# Minibinder design against a bacterial class-I glutamine amidotransferase

Target sequence: MGVCDIDDYPWLNEEKQFLKDVMAKDKCVLGICLGAQLMSEALGGVVRKNKYKEVGWFPVSLTPLAWDHPIFKGIDATFEALHWHGDTFSIPEGAIHIASSEGCANQAFLYGEKVLGLQFHLETTEDSLKQIMEGSPEDMEDEGPFVQKKEVILEKAKQRLEGLRHNLYKLMDRLKEMCK

Starting binder sequence: QYFISRFIDEKKNIVFVFASRYKKEEEKEIKKAIKLLKERGIKVYRFPLPEHDNRLGFVSFEDGLEIVDYLFSDN

Structure prediction before any mutation:
């Protein structure tokens, strides 16, 4: 099921229209996870169940279209990110597919030069990871090929959180530069 | 219950869209944070989303505030 049934939540239709209008203008827009899914729907895309749930640390690879894009300057073409989702977005018409993972083909899209939607999480901290795990322990019990157990996630976090945060701040610096 | 939050600073031409799970015990701190953002000229619009089976995880509103603070700063 998509982000929301419009008939049941009429204010969401107004929000999608507002986002569509903003994304068509000379503004920077960043959306993460469900935010990116809403952005895709606002641009005429579809949100649906992904083939796999992704829970834990998995590599994300930039597509060739993204390799030299200034927004990713200083970010490796393949990097680890935290994943915690079951739905995916389509790449909306007029947008560029810029990132993928083995478990989810559509990890990011770029619309114009300044509109960026990310399915994966760059904002994760040690505290926020612990809160997600405490609040949603059942998510780690799924048997899918892209679902990690608690102990694996915590062990991988030791080597990955610093790099993730470094990539977050690089991305935000580039967005601020482009949005002046 | 999940909320979509949209953060807008028109002076910097930036919009950030972030979803978080609502926790009643966080309500007072969320309202305080939104008031402080408004005093900085940052508008916050929040809209509820329904629960459904494929929404995984629990992400707090606070997780988005670090991005907001940095992305919308003058530095």
């Amino acid at each position: 099921m998509g982000v929301c049934d419009i008939d049941d939540y009429p204010w969401l239709n107004e929000e999608k229209q507002f986002l569509k209008d903003v994304m068509a203008k000379d503004k920077c827009v960043l959306g993460i996870c469900l935010g990116a899914q809403l952005m895709s729907e606002a641009l005429g895309g579809v949100v649906r169940k992904n083939k796999y749930k992704e829970v834990g640390w998995f590599p994300v690879s930039l597509t060739p279209l993204a390799w030299d894009h200034p927004i990713f300057k200083g970010i490796d073409a393949t990097f680890e990110a935290l994943h915690w989702h079951g739905d995916t977005f389509s790449i909306p018409e007029g947008a560029i597919h810029i990132a993928s993972s083995e478990g989810c083909a559509n990890q990011a899209f770029l619309y114009g030069e300044k509109v960026l939607g990310l399915q994966f999480h760059l904002e994760t901290t040690e505290d926020s990871l612990k809160q997600i795990m405490e609040g949603s322990p059942e998510d780690m019990e799924d048997e899918g090929p892209f679902v990690q157990k608690k102990e694996v996630i915590l062990e991988k976090a030791k080597q990955r959180l610093e790099g993730l945060r470094h990539n977050l701040y690089k991305l935000m610096d580039r967005l601020k530069e482009m949005c002046k | 219950q999940y909320f979509i939050s949209r953060f807008i600073d028109e002076k910097k031409n930036i919009v950030f869209v972030f979803a978080s799970r609502y926790k009643k015990e966080e309500e007072k701190e969320i309202k305080k944070a939104i008031k402080l953002l408004k005093e900085r000229g940052i508008k916050v619009y929040r809209f509820p989303l329904p629960e459904h089976d494929n929404r995984l995880g629990f992400v707090s509103f606070e997780d988005g505030l670090e991005i907001v603070d940095y992305l919308f700063s003058d530095n």

All structures and binding outcomes here are computational predictions, not experimental measurements.

## 1. Leu49Tyr and Leu71Gln

The Leu49Tyr/Leu71Gln mutant's affinity is estimated to be far lower than that of the running best, here the starting design. Binder Leu49, in a loop, originally rests against target Val3 and Leu12, while Leu71, in the binder's second helix, lies against target Met172 and Leu175. Both mutations bring polar groups to nonpolar surfaces, which may be costly. The model cannot place the mutant reliably, so its contacts are unknown, and neither mutation is kept.

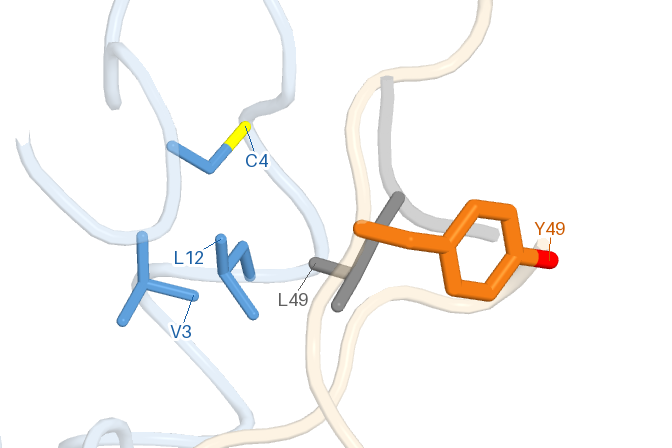
Leu49Tyr overlaid on the earlier pose near target Val3, Cys4 and Leu12, with the old side chain gray, the new one orange and target residues blue. Throughout, dashed lines are the polar contacts of just the one model drawn; the text counts only contacts that most of the models share.

## 2. Ile8Thr and Lys12Ser

Predicted affinity after Ile8Thr and Lys12Ser is reduced. Ile8, in the binder's first strand, packs against target Phe18, which threonine only grazes. Binder loop residue 12 gives up a faint contact with target Cys179. Weaker hydrophobic cover of the phenylalanine is a plausible cause, though the mutations are not tested separately. Both are dropped.

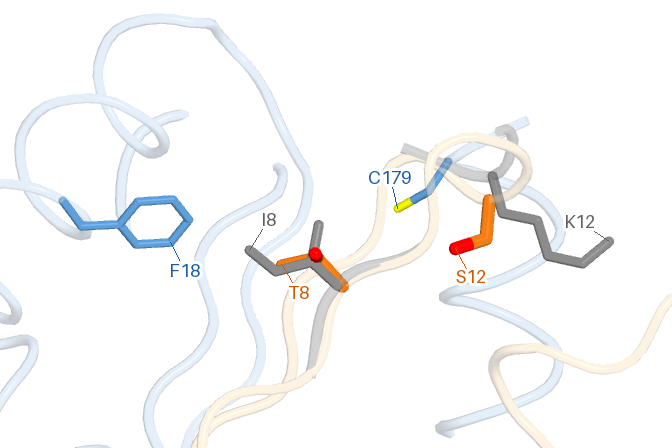
Ile8Thr and Lys12Ser with target Phe18 and Cys179.

## 3. Asn13Thr and Leu71Glu

From what the model says, Asn13Thr with Leu71Glu likely diminishes binding greatly. Asn13, in the binder's second strand, hydrogen bonds to target Lys27 and the Asp26 backbone, and pairs its own backbone with target Cys28. Threonine may not reproduce those side-chain bonds, and glutamate would put a charge beside target Met172 and Leu175. No dependable complex emerges to check either idea, and the starting design stays.

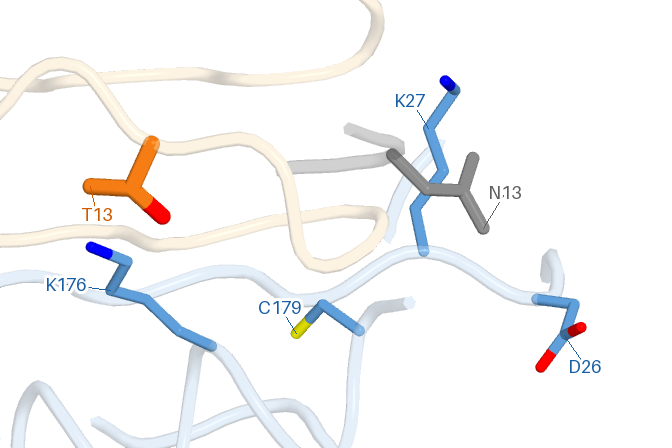
Asn13Thr overlaid on the earlier pose, with target Asp26, Lys27, Lys176 and Cys179.

## 4. Val15Ile and Phe47Glu

The Val15Ile/Phe47Glu mutant is predicted to be affinity-enhancing. In the binder's second strand, Ile15 does what valine did, touching target Val22 and Val29 and pairing its backbone with target Cys28 and Leu30. In the third strand, Glu47 retains phenylalanine's contact with target Trp11 but loses that with Glu15.

Elsewhere, binder Arg21 gains a hydrogen bond to target Ser136, and binder Asn54 trades its bond to target Asp87 for a backbone bond to Gly86. These shifts do not clearly explain the gain. Both mutations enter the running best.

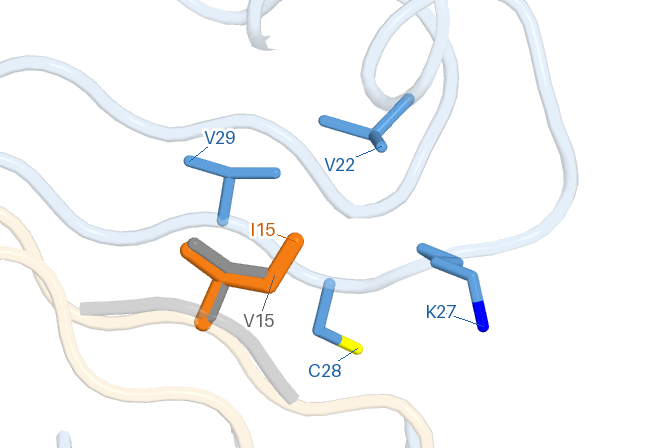
Val15Ile with target Val22, Lys27, Cys28 and Val29.

## 5. Leu49Phe and Ser73Asp

The Leu49Phe/Ser73Asp mutant's affinity is estimated to be close to that of the running best. Binder Phe49 keeps leucine's contacts with target Leu12 and Leu34 and also reaches Val3. Near the binder's end, Ser73 hydrogen bonds to target Lys176, whereas aspartate hardly meets it despite the opposite charge. A small gain and loss may cancel, or both may matter little. Neither mutation is adopted.

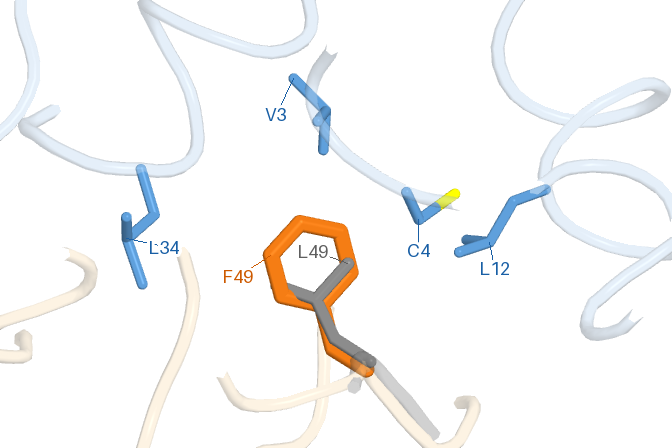
Leu49Phe with target Val3, Cys4, Leu12 and Leu34.

## 6. Glu10Asp and Glu26Gln

After Glu10Asp and Glu26Gln, computed affinity is reduced. Binder loop residue 10 makes no lasting target contact with either side chain. Glu26, in the binder's first helix, only brushes target Gln131, and glutamine loses that touch. Binder Tyr45 also leaves target Glu15, but such small changes offer little explanation. The running best stands.

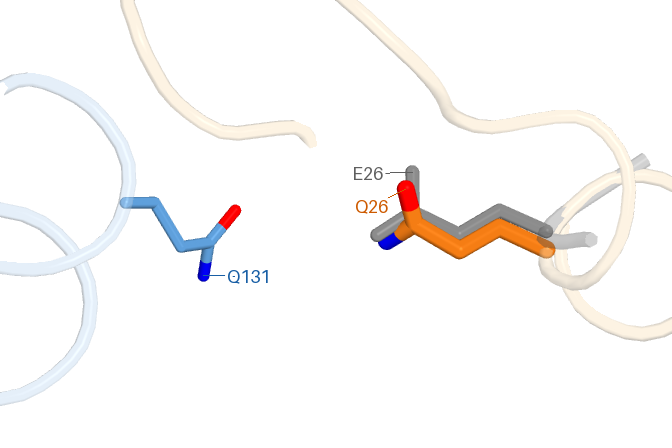
Glu26Gln with target Gln131.

## 7. Arg55Pro and Tyr70Glu

According to the model, Arg55Pro with Tyr70Glu likely diminishes binding sharply. Binder loop residue 55 moves from target Val3 and Leu34 to Lys53, Val55, His85 and Asp139, with a backbone bond to Gly86, suggesting that proline reshapes the loop.

Tyr70, in the binder's second helix, lies across target Tyr169, Met172, Asp173 and Lys176 and hydrogen bonds to Asp173. Glutamate gains a salt bridge to that lysine but replaces the bond to the aspartate with a like-charge approach. Repulsion and the altered loop could both contribute, and both mutations are discarded.

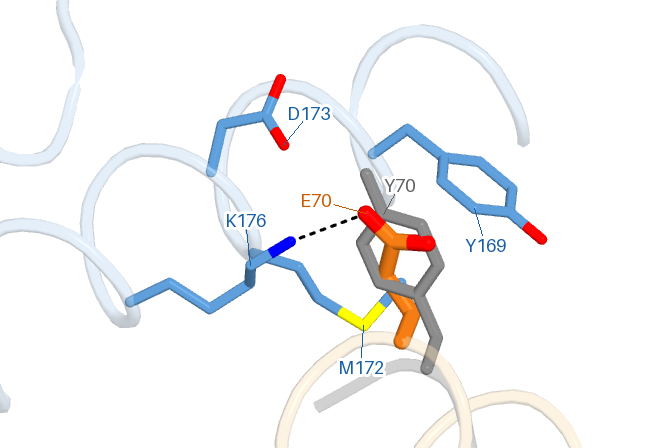
Tyr70Glu with target Tyr169, Met172, Asp173 and Lys176.

## 8. Ile4Ser and Leu71Val

The model classes Ile4Ser with Leu71Val as strongly affinity-lowering. Ile4, in the binder's first strand, sits against target Leu38, where serine offers little nonpolar surface. Valine at binder position 71 remains hydrophobic but may be too short for target Met172 and Leu175. The mutant's placement is too uncertain to read contacts from, and it is set aside. Every Leu71 replacement so far fares this way, although each comes with a second mutation.

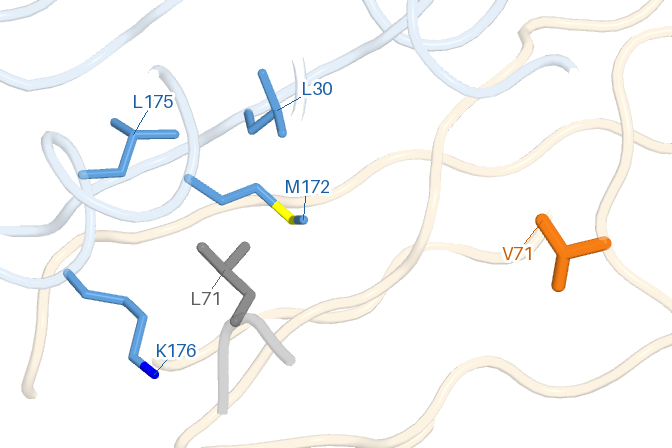
Leu71Val overlaid on the earlier pose, with target Leu30, Met172, Leu175 and Lys176.

## 9. Pro48Val and Asp63Ser

The Pro48Val/Asp63Ser mutant's affinity is estimated to be lower than that of the running best. Pro48, in the binder's third strand, packs against target Trp11 and accepts a backbone hydrogen bond from it, while valine scarcely reaches it. In the second helix, binder Ser63 removes a like-charge approach to target Glu123 and bonds to that residue's backbone, but loses aspartate's bond to target Ser128. The lost interactions may outweigh the relief of repulsion. Neither mutation is kept.

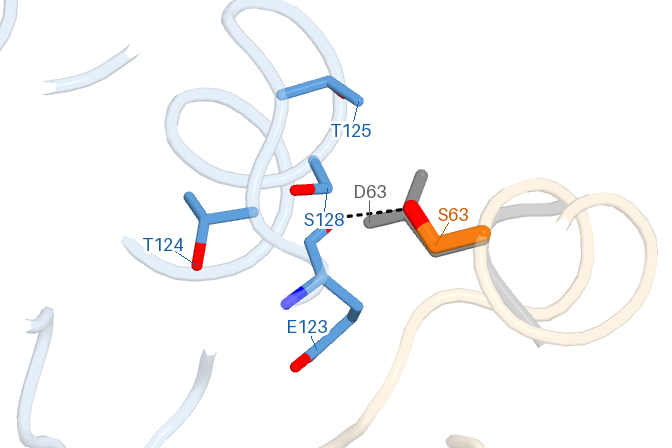
Asp63Ser with target Glu123, Thr124, Thr125 and Ser128.

## 10. Asn13Gln and Phe18Leu

Modelled affinity after Asn13Gln and Phe18Leu is greatly reduced. Binder Gln13 keeps the backbone pairing with target Cys28 but only leans on Lys27, without asparagine's hydrogen bond. Further along the same strand, binder Phe18 lightly touches target Ile32 and Gly35, and leucine makes no persistent contact. These losses seem too modest to explain so large a drop. The running best is unchanged.

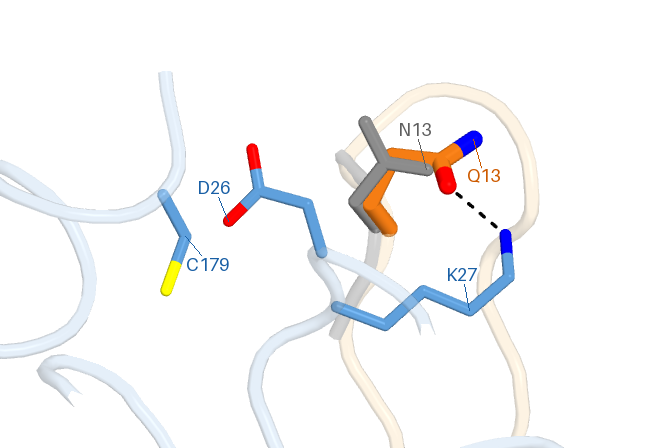
Asn13Gln with target Asp26, Lys27 and Cys179.

## 11. Ile4Tyr and Ile15Val

From what the model says, Ile4Tyr with Ile15Val likely enhances binding. Binder Tyr4 keeps isoleucine's contact with target Leu38, extends to Trp11 and Glu15, and hydrogen bonds to the glutamate. A ring tipped with a hydroxyl suits this mixed nonpolar and acidic patch.

Binder position 15 returns to valine, keeping its backbone bonds and target Val29 but losing Val22. Tyrosine therefore looks the likelier source of the gain, although it is not tested alone. This mutant becomes the running best, with Glu47 retained.

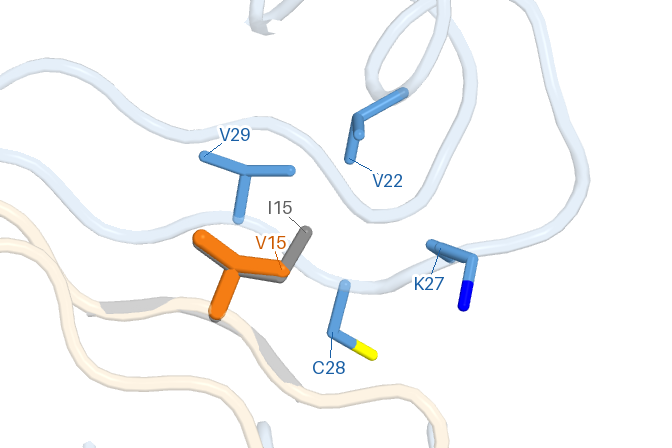
Ile15Val with target Val22, Lys27, Cys28 and Val29.

## 12. Leu56Arg and Tyr70Arg

The Leu56Arg/Tyr70Arg mutant is predicted to be affinity-lowering. Binder loop residue Leu56 nestles among target Lys53, Trp84, His85, Gly86 and Asp139, while arginine leaves that site and touches only target Leu34. Binder Arg70 forms a salt bridge with target Asp173 and still meets Tyr169 and Met172, but no longer packs against Lys176. The new charge pair apparently cannot make up for the lost packing, and both mutations are dropped.

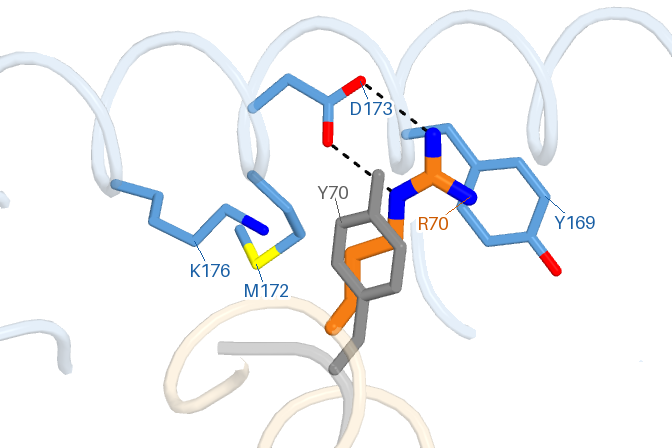
Tyr70Arg with target Tyr169, Met172, Asp173 and Lys176.

## 13. Asn13Tyr and Ser73Asp

The Asn13Tyr/Ser73Asp mutant's affinity is estimated to be far below that of the running best. Binder Asn13 and Ser73 hydrogen bond to target Lys27 and Lys176 respectively, and the mutant yields no trustworthy complex for comparison. Because Ser73Asp is tolerated in mutant 5, on a slightly different background, suspicion falls on the tyrosine, whose bulk may disturb the strand pairing at target Cys28. Neither mutation is retained.

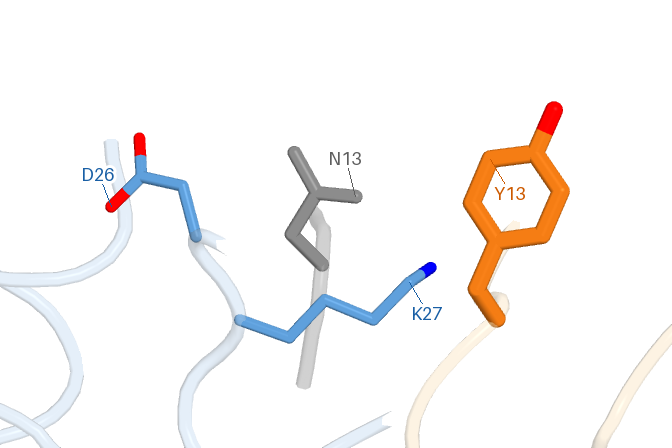
Asn13Tyr overlaid on the earlier pose, with target Asp26 and Lys27.

## 14. Asn13Gly and Val15Thr

Expected affinity after Asn13Gly and Val15Thr is essentially unchanged. Binder Gly13 loses the contacts with target Lys27 but keeps the backbone bond to Cys28. Binder Thr15, branched like valine, preserves the bonds to target Cys28 and Leu30 and the contact with Val29. Backbone pairing thus seems more important than the bond to the lysine, and the earlier replacements at binder position 13 may suffer from their shape or their partner mutations. The running best stays.

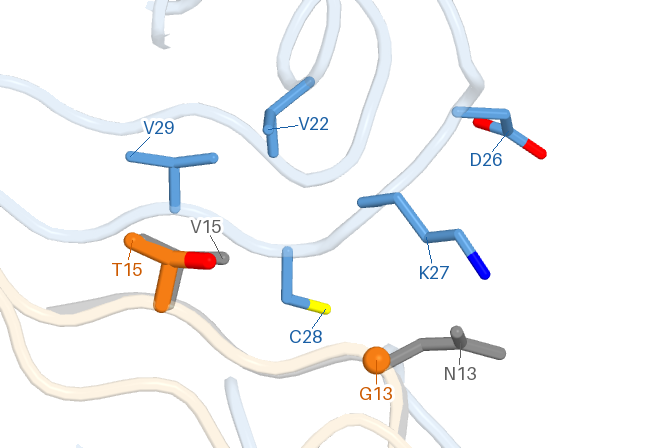
Val15Thr and Asn13Gly with target Val22, Asp26, Lys27, Cys28 and Val29.

## 15. Arg6Ile and Phe58Leu

The model suggests that Arg6Ile with Phe58Leu likely has little effect on binding. In the binder's first strand, Ile6 loses arginine's salt bridge to target Glu15, keeps Phe18 and adds Leu19. Binder loop residue 58 shifts from target Gln131 and Ile132 to Leu34. New hydrophobic contacts may offset those lost, and neither mutation is carried forward.

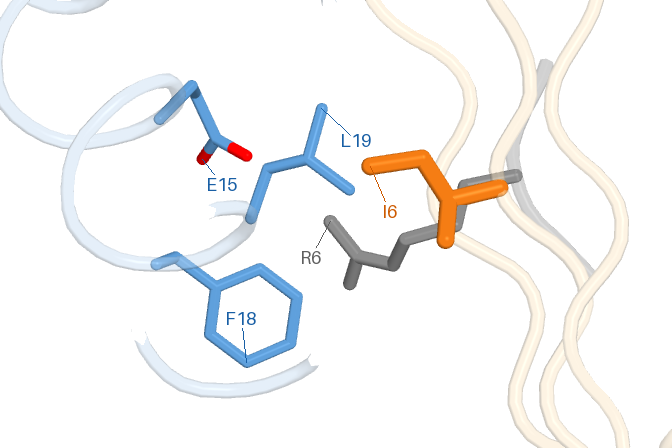
Arg6Ile with target Glu15, Phe18 and Leu19.

## The final design and what the target wants

The best design overall is mutant 11, which differs from the start by Ile4Tyr and Phe47Glu. It is predicted to bind better than the start, and its interface is modelled with confidence.

Final binder sequence: QYFYSRFIDEKKNIVFVFASRYKKEEEKEIKKAIKLLKERGIKVYREPLPEHDNRLGFVSFEDGLEIVDYLFSDN

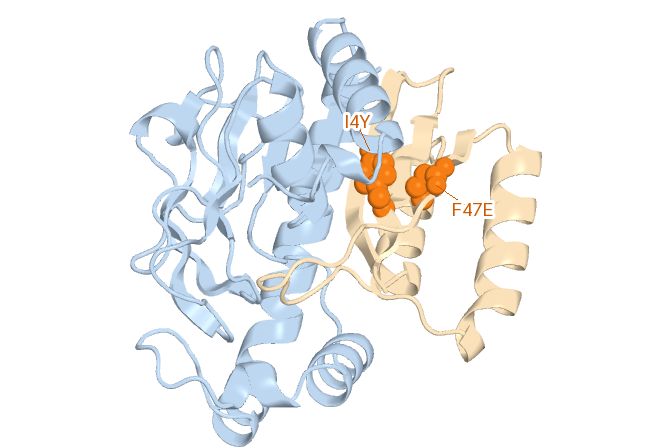
The final complex, with the target pale blue, the binder pale orange and side chains that differ from the start as orange spheres.

Since mutations are always paired, preferences at single positions are inferences. The predictions favor a binder strand whose residues 13, 15 and 17 pair with the backbone of target Cys28, Leu30 and Ile32. Asparagine or glycine fits binder position 13, and valine, isoleucine or threonine fits 15. Nearby, they favor binder Tyr4 reaching target Trp11, Glu15 and Leu38, with Glu47 beside that tryptophan and a hydrophobic residue at 8 covering target Phe18.

In the binder's loop, the predictions favor leucine or phenylalanine at 49 and leucine at 56, against target Trp84 and His85. In its second helix, they favor Tyr70 and Leu71 around target Met172, with the tyrosine bonded to target Asp173.

Changes to avoid in the binder, on this computed evidence, are shorter or polar replacements for Leu71, charges at 56 or 70, proline at 55, small polar residues at 4 or 8, and threonine, glutamine or tyrosine at 13. Neither mutant that gains a salt bridge at position 70 is predicted to benefit, so preserving close packing appears the safer choice.